# Changes to a minibinder against a DUF4332 domain-containing protein

The target was a DUF4332 domain-containing protein.

Target sequence: MASYSIVAIEGIGAVFAEKLKAAGVTTTEKLLERGKDPKGRKELALVSGVDEARILKWTNMADLMRIKGIAEEYSELLEAAGVDTVKELRNRKPANLTKALADVNEKRKLVRALPPESVVTGWIEQAKSLPPMMTY

Starting binder: GPPPKPGPNGEPETADQTRERARRIREYYEGQTDPDDKELLARAKPVLAEAIRIYEEKDAAAAQ

Every structure and outcome here was predicted, and none came from a binding experiment.

## Trial 1: G to D at position 10, Q to R at position 32, A to M at position 51

These changes came out ahead of the starting design in the prediction and formed the new incumbent. In the binder's second helix, A51 had touched only target A22, whereas the longer M51 also reached A23, V47 and S48. Binder loop residue D10 settled against target F16, which glycine had only grazed, and binder R32 made no lasting contact. Methionine plausibly helped by covering a largely nonpolar patch, but its share was not isolated.

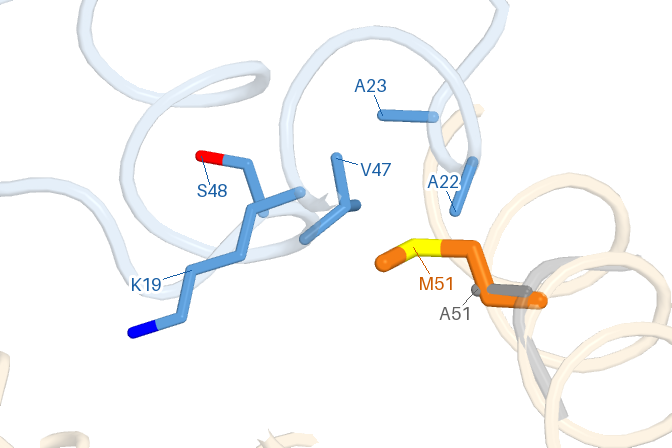
A to M at position 51, with the old side chain gray, the new one orange, and target K19, A22, A23, V47 and S48 blue. Dashes in these pictures mark polar contacts in a single prediction; a bond that most other predictions lack is treated as absent in the text.

## Trial 2: E to Q at position 11, M to Y at position 51, K to R at position 58

The variant came out behind the incumbent. Binder Q11 kept the backbone hydrogen bond to target K19, and R58 kept the salt bridge to target E18 but lost the packing there. Binder Y51 retained methionine's partners, adding target K19 and a hydrogen bond to the S48 backbone. The contacts did not clearly explain the setback.

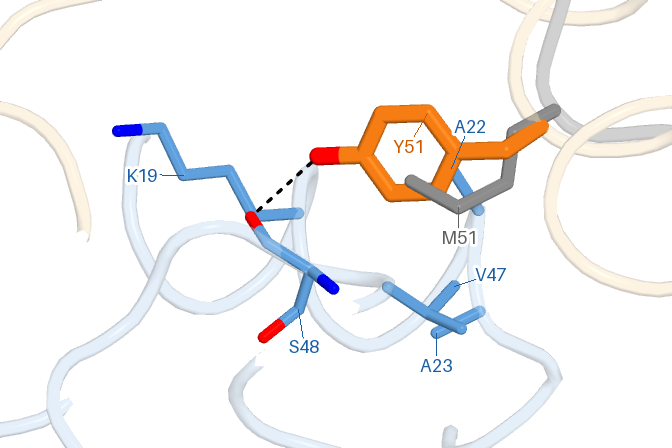
M to Y at position 51, beside target K19, A22, A23, V47 and S48.

## Trial 3: A to E at position 49, E to A at position 56

The prediction put this pair behind. Neither second-helix position held a steady target contact before or after, so the effect was probably indirect. Binder R21 lost its hydrogen bond to the target L46 backbone, M51 left target A23, and the salt bridge to target K39 passed from binder D36 to E39.

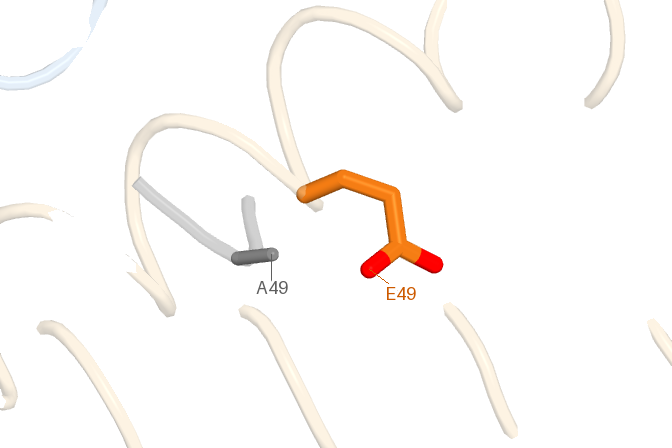
A to E at position 49, with no target residue near enough to draw.

## Trial 4: L to F at position 40, M to V at position 51

This design came out far behind and could not be placed reliably on the target. In the incumbent, L40 lay against target K42 and L46, and M51 spanned the patch around target A22 and V47. A ring may have crowded the former site, or short, branched valine may have suited the latter poorly.

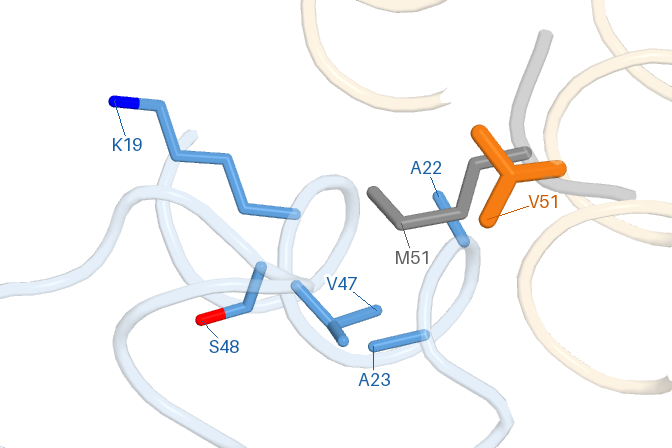
M to V at position 51, near target K19, A22, A23, V47 and S48.

## Trial 5: D to Q at position 36, R to K at position 43

The incumbent stayed far ahead of this variant, whose position on the target was uncertain. Binder D36 had formed a salt bridge with target K39, and R43 had rested on target E43. Glutamine removed a charge, while lysine kept one but lacked arginine's broad, flat tip. Either could have loosened this end of the second helix.

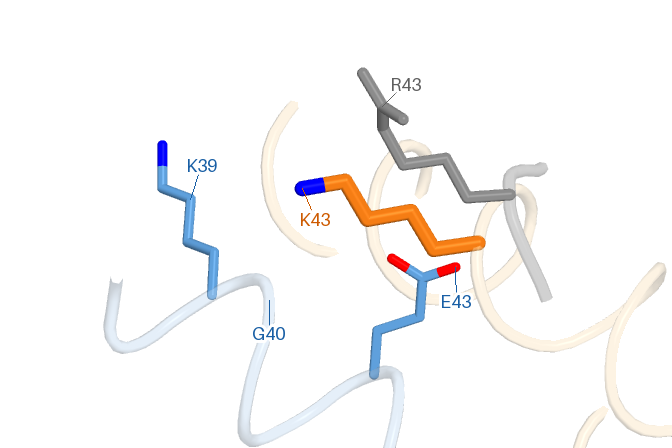
R to K at position 43, laid onto the incumbent's pose, with target K39, G40 and E43.

## Trial 6: D to E at position 10, E to S at position 13, R to L at position 21

Together these fell far behind in the prediction, leaving no trustworthy complex. From the binder's first helix, R21 had hydrogen-bonded to the backbone of target L46 and V47, which a leucine side chain cannot do. That was a likely cause, although binder D10, on target F16, and E13, at the fringe of the interface, changed too.

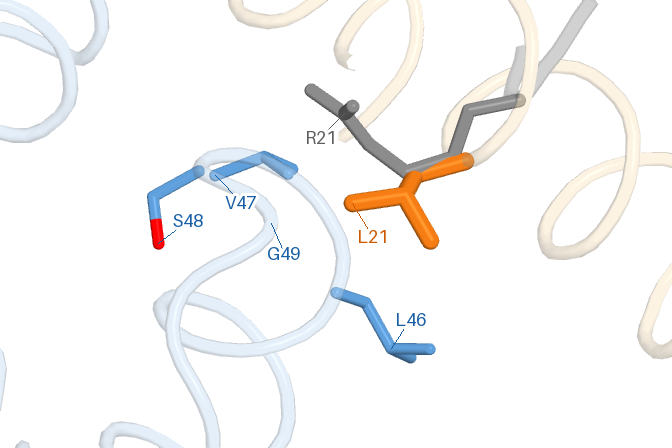
R to L at position 21, laid onto the incumbent's pose, with target L46, V47, S48 and G49.

## Trial 7: R to N at position 43, Y to D at position 55

The pair finished far behind, with no dependable binding geometry. Asparagine was perhaps too short to replace binder R43 against target E43. Binder Y55 had covered target E18 and A22, so aspartate both removed an aromatic surface and risked repelling the glutamate.

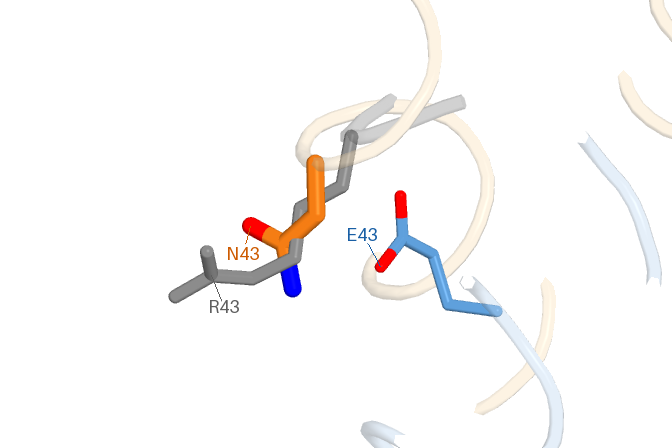
R to N at position 43, beside target E43.

## Trial 8: P to I at position 3, E to P at position 11, L to I at position 40

This combination came out far behind, and the prediction settled on no clear pose. Binder P3 and L40 had both touched target L46, and the E11 backbone had bonded to target K19. Moving a proline may have reshaped the loop, while isoleucine, branched close to the backbone, may have fitted the helix less well than leucine.

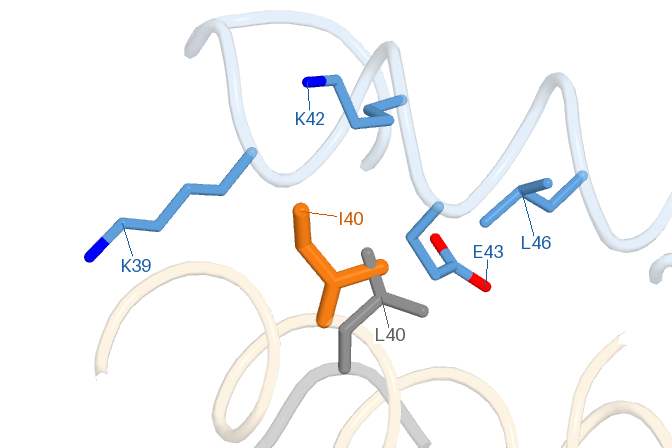
L to I at position 40, among target K39, K42, E43 and L46.

## Trial 9: D to E at position 37, V to I at position 47, K to Y at position 58

The variant trailed far behind the incumbent and lacked a reliable placement. Binder D37 had only brushed target K42, binder V47 had sat against target A23 and V47, and binder K58 had paired with target E18. Crowding by isoleucine and loss of the lysine's charge were both possible explanations.

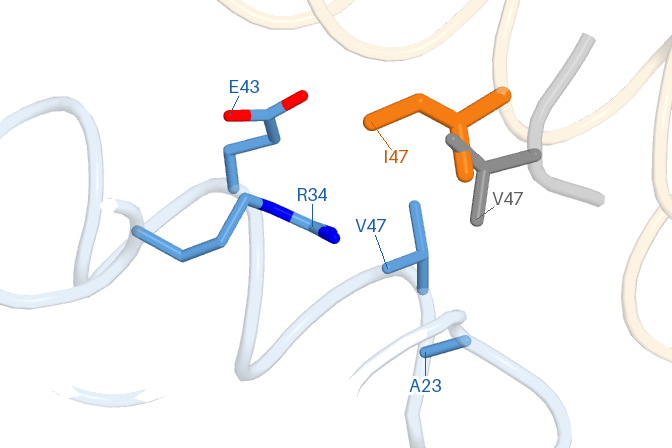
V to I at binder position 47, near target A23, R34, E43 and V47.

## Trial 10: D to S at position 10, E to D at position 11

These loop changes left the design far behind, without a credible modelled interface. Binder D10 had leaned on target F16, and E11 had reached target K19 through its backbone. Since aspartate could offer the same backbone bond, a shift in loop shape or loss of the F16 contact may have been responsible.

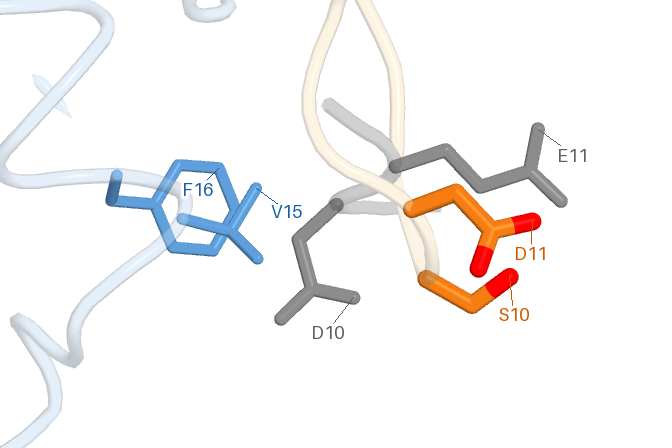
D to S at position 10 and E to D at position 11, near target V15 and F16.

## Trial 11: T to F at position 18, I to V at position 54

This pair came out ahead in the prediction and was carried forward. Binder F18, in the first helix, just grazed target V47, where threonine had made no steady contact, and V54 preserved isoleucine's contact with target A22. Binder E39 replaced D36 as the partner of target K39, and L40 reached target E43, while binder D10 and V47 lost target F16 and A23, respectively. These mixed shifts pointed to no single cause.

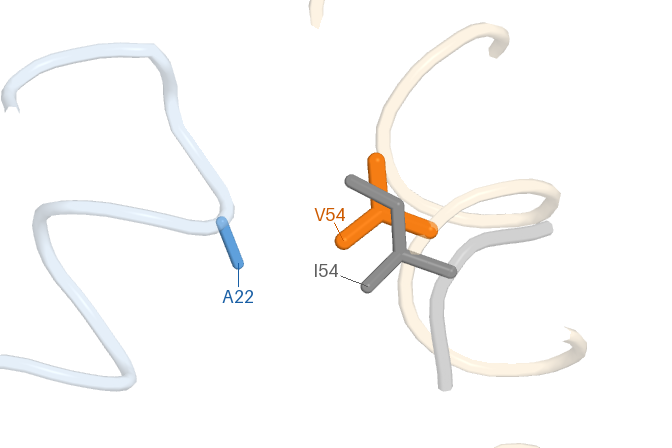
I to V at position 54, beside target A22.

## Trial 12: E to Y at position 11, V to R at position 54

The prediction placed this variant ahead, making it the incumbent. Binder R54 still lay against target A22 and added a hydrogen bond to its backbone. Binder Y11 kept the backbone bond to target K19, and the nearby loop engaged further: P8 met target D51, while N9 hydrogen-bonded to target K19 and, backbone to backbone, to G49. The loop's closer fit may have contributed.

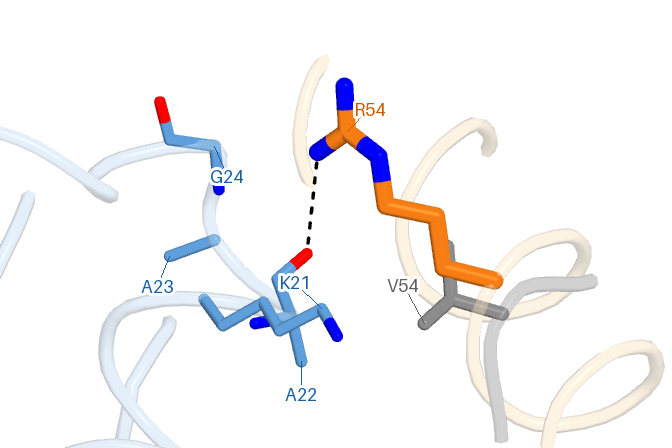
V to R at position 54, near target K21, A22, A23 and G24.

## Trial 13: R to V at position 54, K to R at position 58

The result was about level with the incumbent, which was retained. Binder V54 gave up the bond to the target A22 backbone. Binder R58 gained a salt bridge and a bond to the backbone of target E18, which K58 by then scarcely touched, and packed against E18 and A22. Binder D10 also paired with the target's R54 but approached its like-charged D51. Gains and losses may have cancelled.

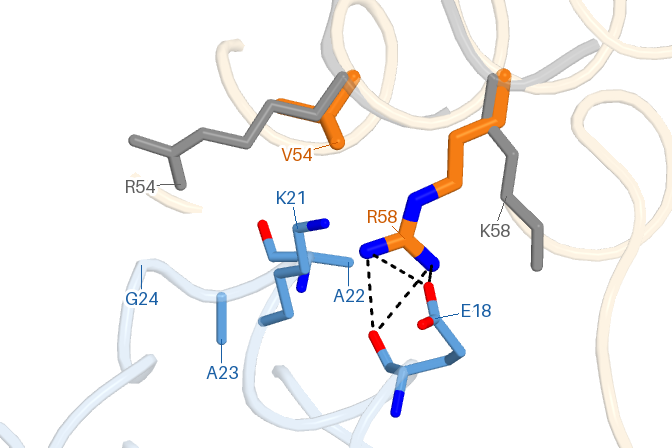
R to V at position 54 and K to R at position 58, near target E18, K21 and A22.

## Trial 14: P to I at position 8, R to I at position 21, R to K at position 54

This set came out far behind. Binder I21 lost arginine's bonds to the backbone of target L46, V47 and S48, and K54 no longer held target A22. Binder position 8 moved from target D51 to S48 and G49, and N9 lost its hydrogen bonds. New packing by binder Y11 and R43 apparently did not compensate.

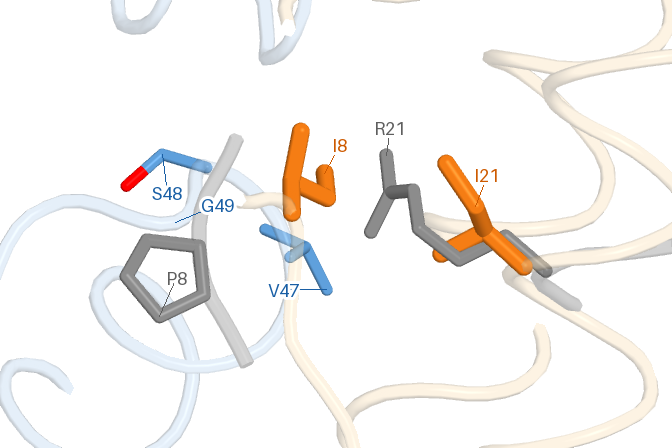
P to I at position 8 and R to I at position 21, with the old binder laid onto the new pose, near target V47, S48 and G49.

## Trial 15: P to K at position 8, I to M at position 25

In the prediction these landed far behind, with the binder's placement unresolved. Binder P8 had touched target D51, and I25 had lain against target L46. Although lysine could in principle pair with D51, both changes introduced flexibility that may have undermined the fit.

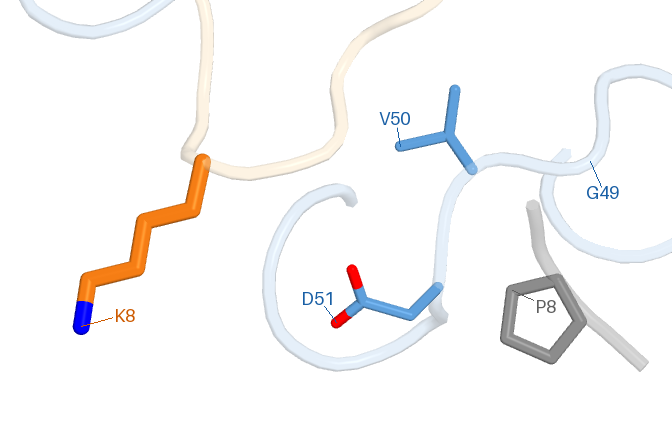
P to K at position 8, laid onto the incumbent's pose, with target G49, V50 and D51.

## Trial 16: Y to N at position 11, A to F at position 44, V to I at position 47

The incumbent remained far ahead. Binder F44 pressed on target V47, which alanine had only skimmed, while I47 and N11 kept their predecessors' contacts. However, binder P8 and N9 lost their hold, and P6 met target G49 and V50 instead. Extra bulk on the helix or the change at position 11 may have displaced the loop.

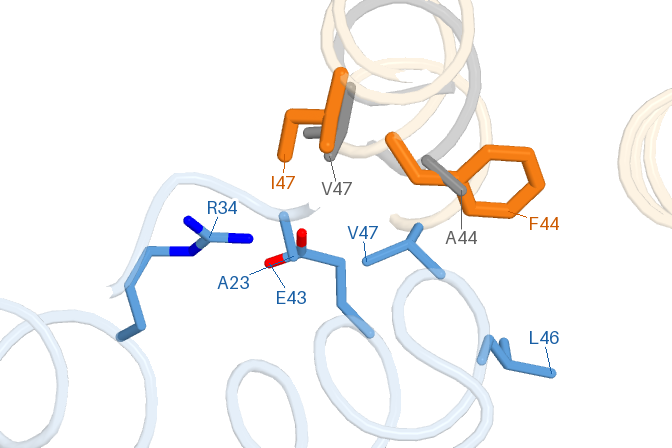
A to F at position 44 and V to I at position 47, near target A23, E43, L46 and V47.

## Trial 17: P to T at position 8, R to W at position 21, L to G at position 48

This variant came out far behind and yielded no convincing complex. Binder P8 had contacted target D51, and L48 had covered target V47. Glycine removed that side chain and may have destabilized the helix, while tryptophan was unlikely to reproduce the bonds from binder R21 to the target backbone.

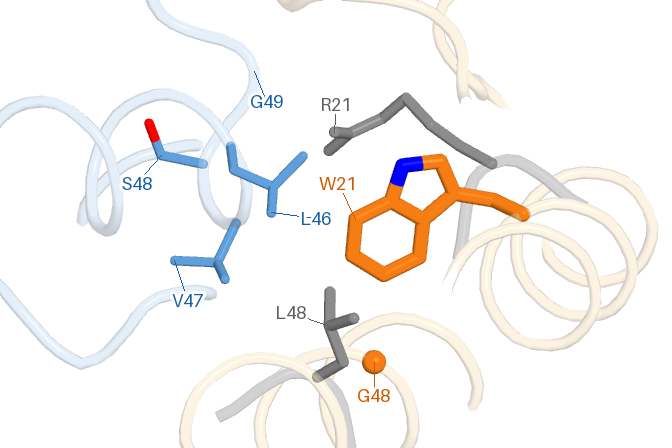
R to W at position 21 and L to G at position 48, near target L46, V47, S48 and G49.

## Trial 18: P to T at position 8, I to F at position 25

The prediction put these changes far behind. Binder F25 still touched target L46, but T8 lost target D51, N9 lost its hydrogen bonds, and E13 lost a salt bridge to target K19. Proline may have held the loop in shape, though it was never replaced alone.

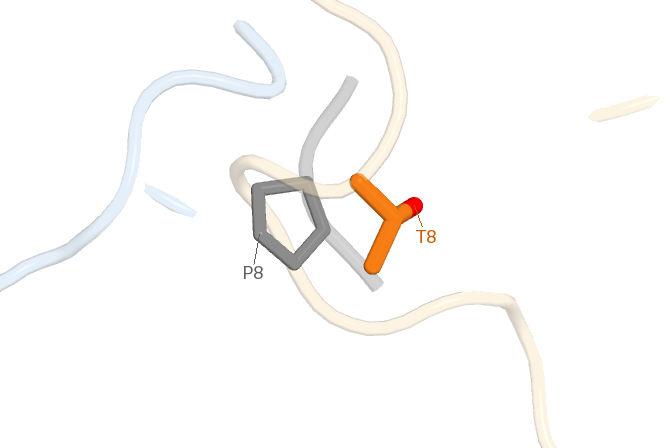
P to T at position 8, with the old binder laid onto the new pose and no target residue near enough to draw.

## The resulting design

The trial 12 design was the overall best, far ahead of the start and with a confidently predicted interface. It carried D10, Y11, F18, R32, M51 and R54.

Final binder: GPPPKPGPNDYPETADQFRERARRIREYYEGRTDPDDKELLARAKPVLAEMIRRYEEKDAAAAQ

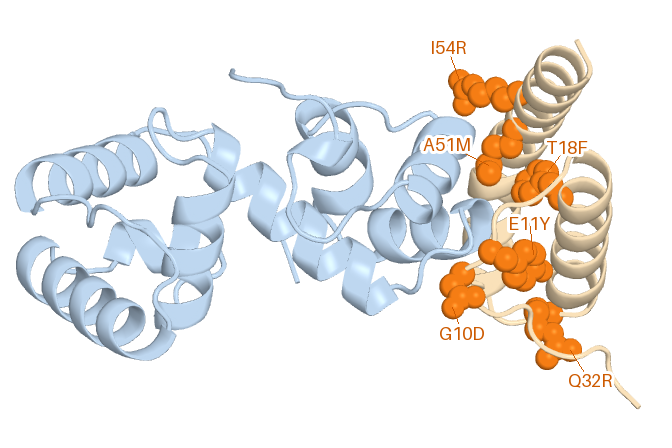
The final complex, with the target pale blue, the binder pale orange and side chains that differ from the start as orange spheres.

## What this target wanted from a binder

The predictions favored a nonpolar centre: binder I25, Y29 and L40 on target L46, binder V47 and L48 on target V47, and M51 and Y55 around target A22. Flexible methionine at position 51 reached across to target A23 and V47.

Around that centre they favored arginine at binder position 21 to bond with the backbone of target L46 to S48, and complementary charges, with binder E39 facing target K39 and R43 facing target E43. Arginine at either position 54 or 58 served about equally near target A22 and E18. The preferred binder loop kept P8 on target D51, with N9, the Y11 backbone and E13 gathered around target K19.

The predictions argued against replacing binder P8, R21, I25, L40 or R43, or enlarging binder V47. Even conservative swaps appeared in variants that fell far behind, although every trial combined changes, so each position's role remained an inference.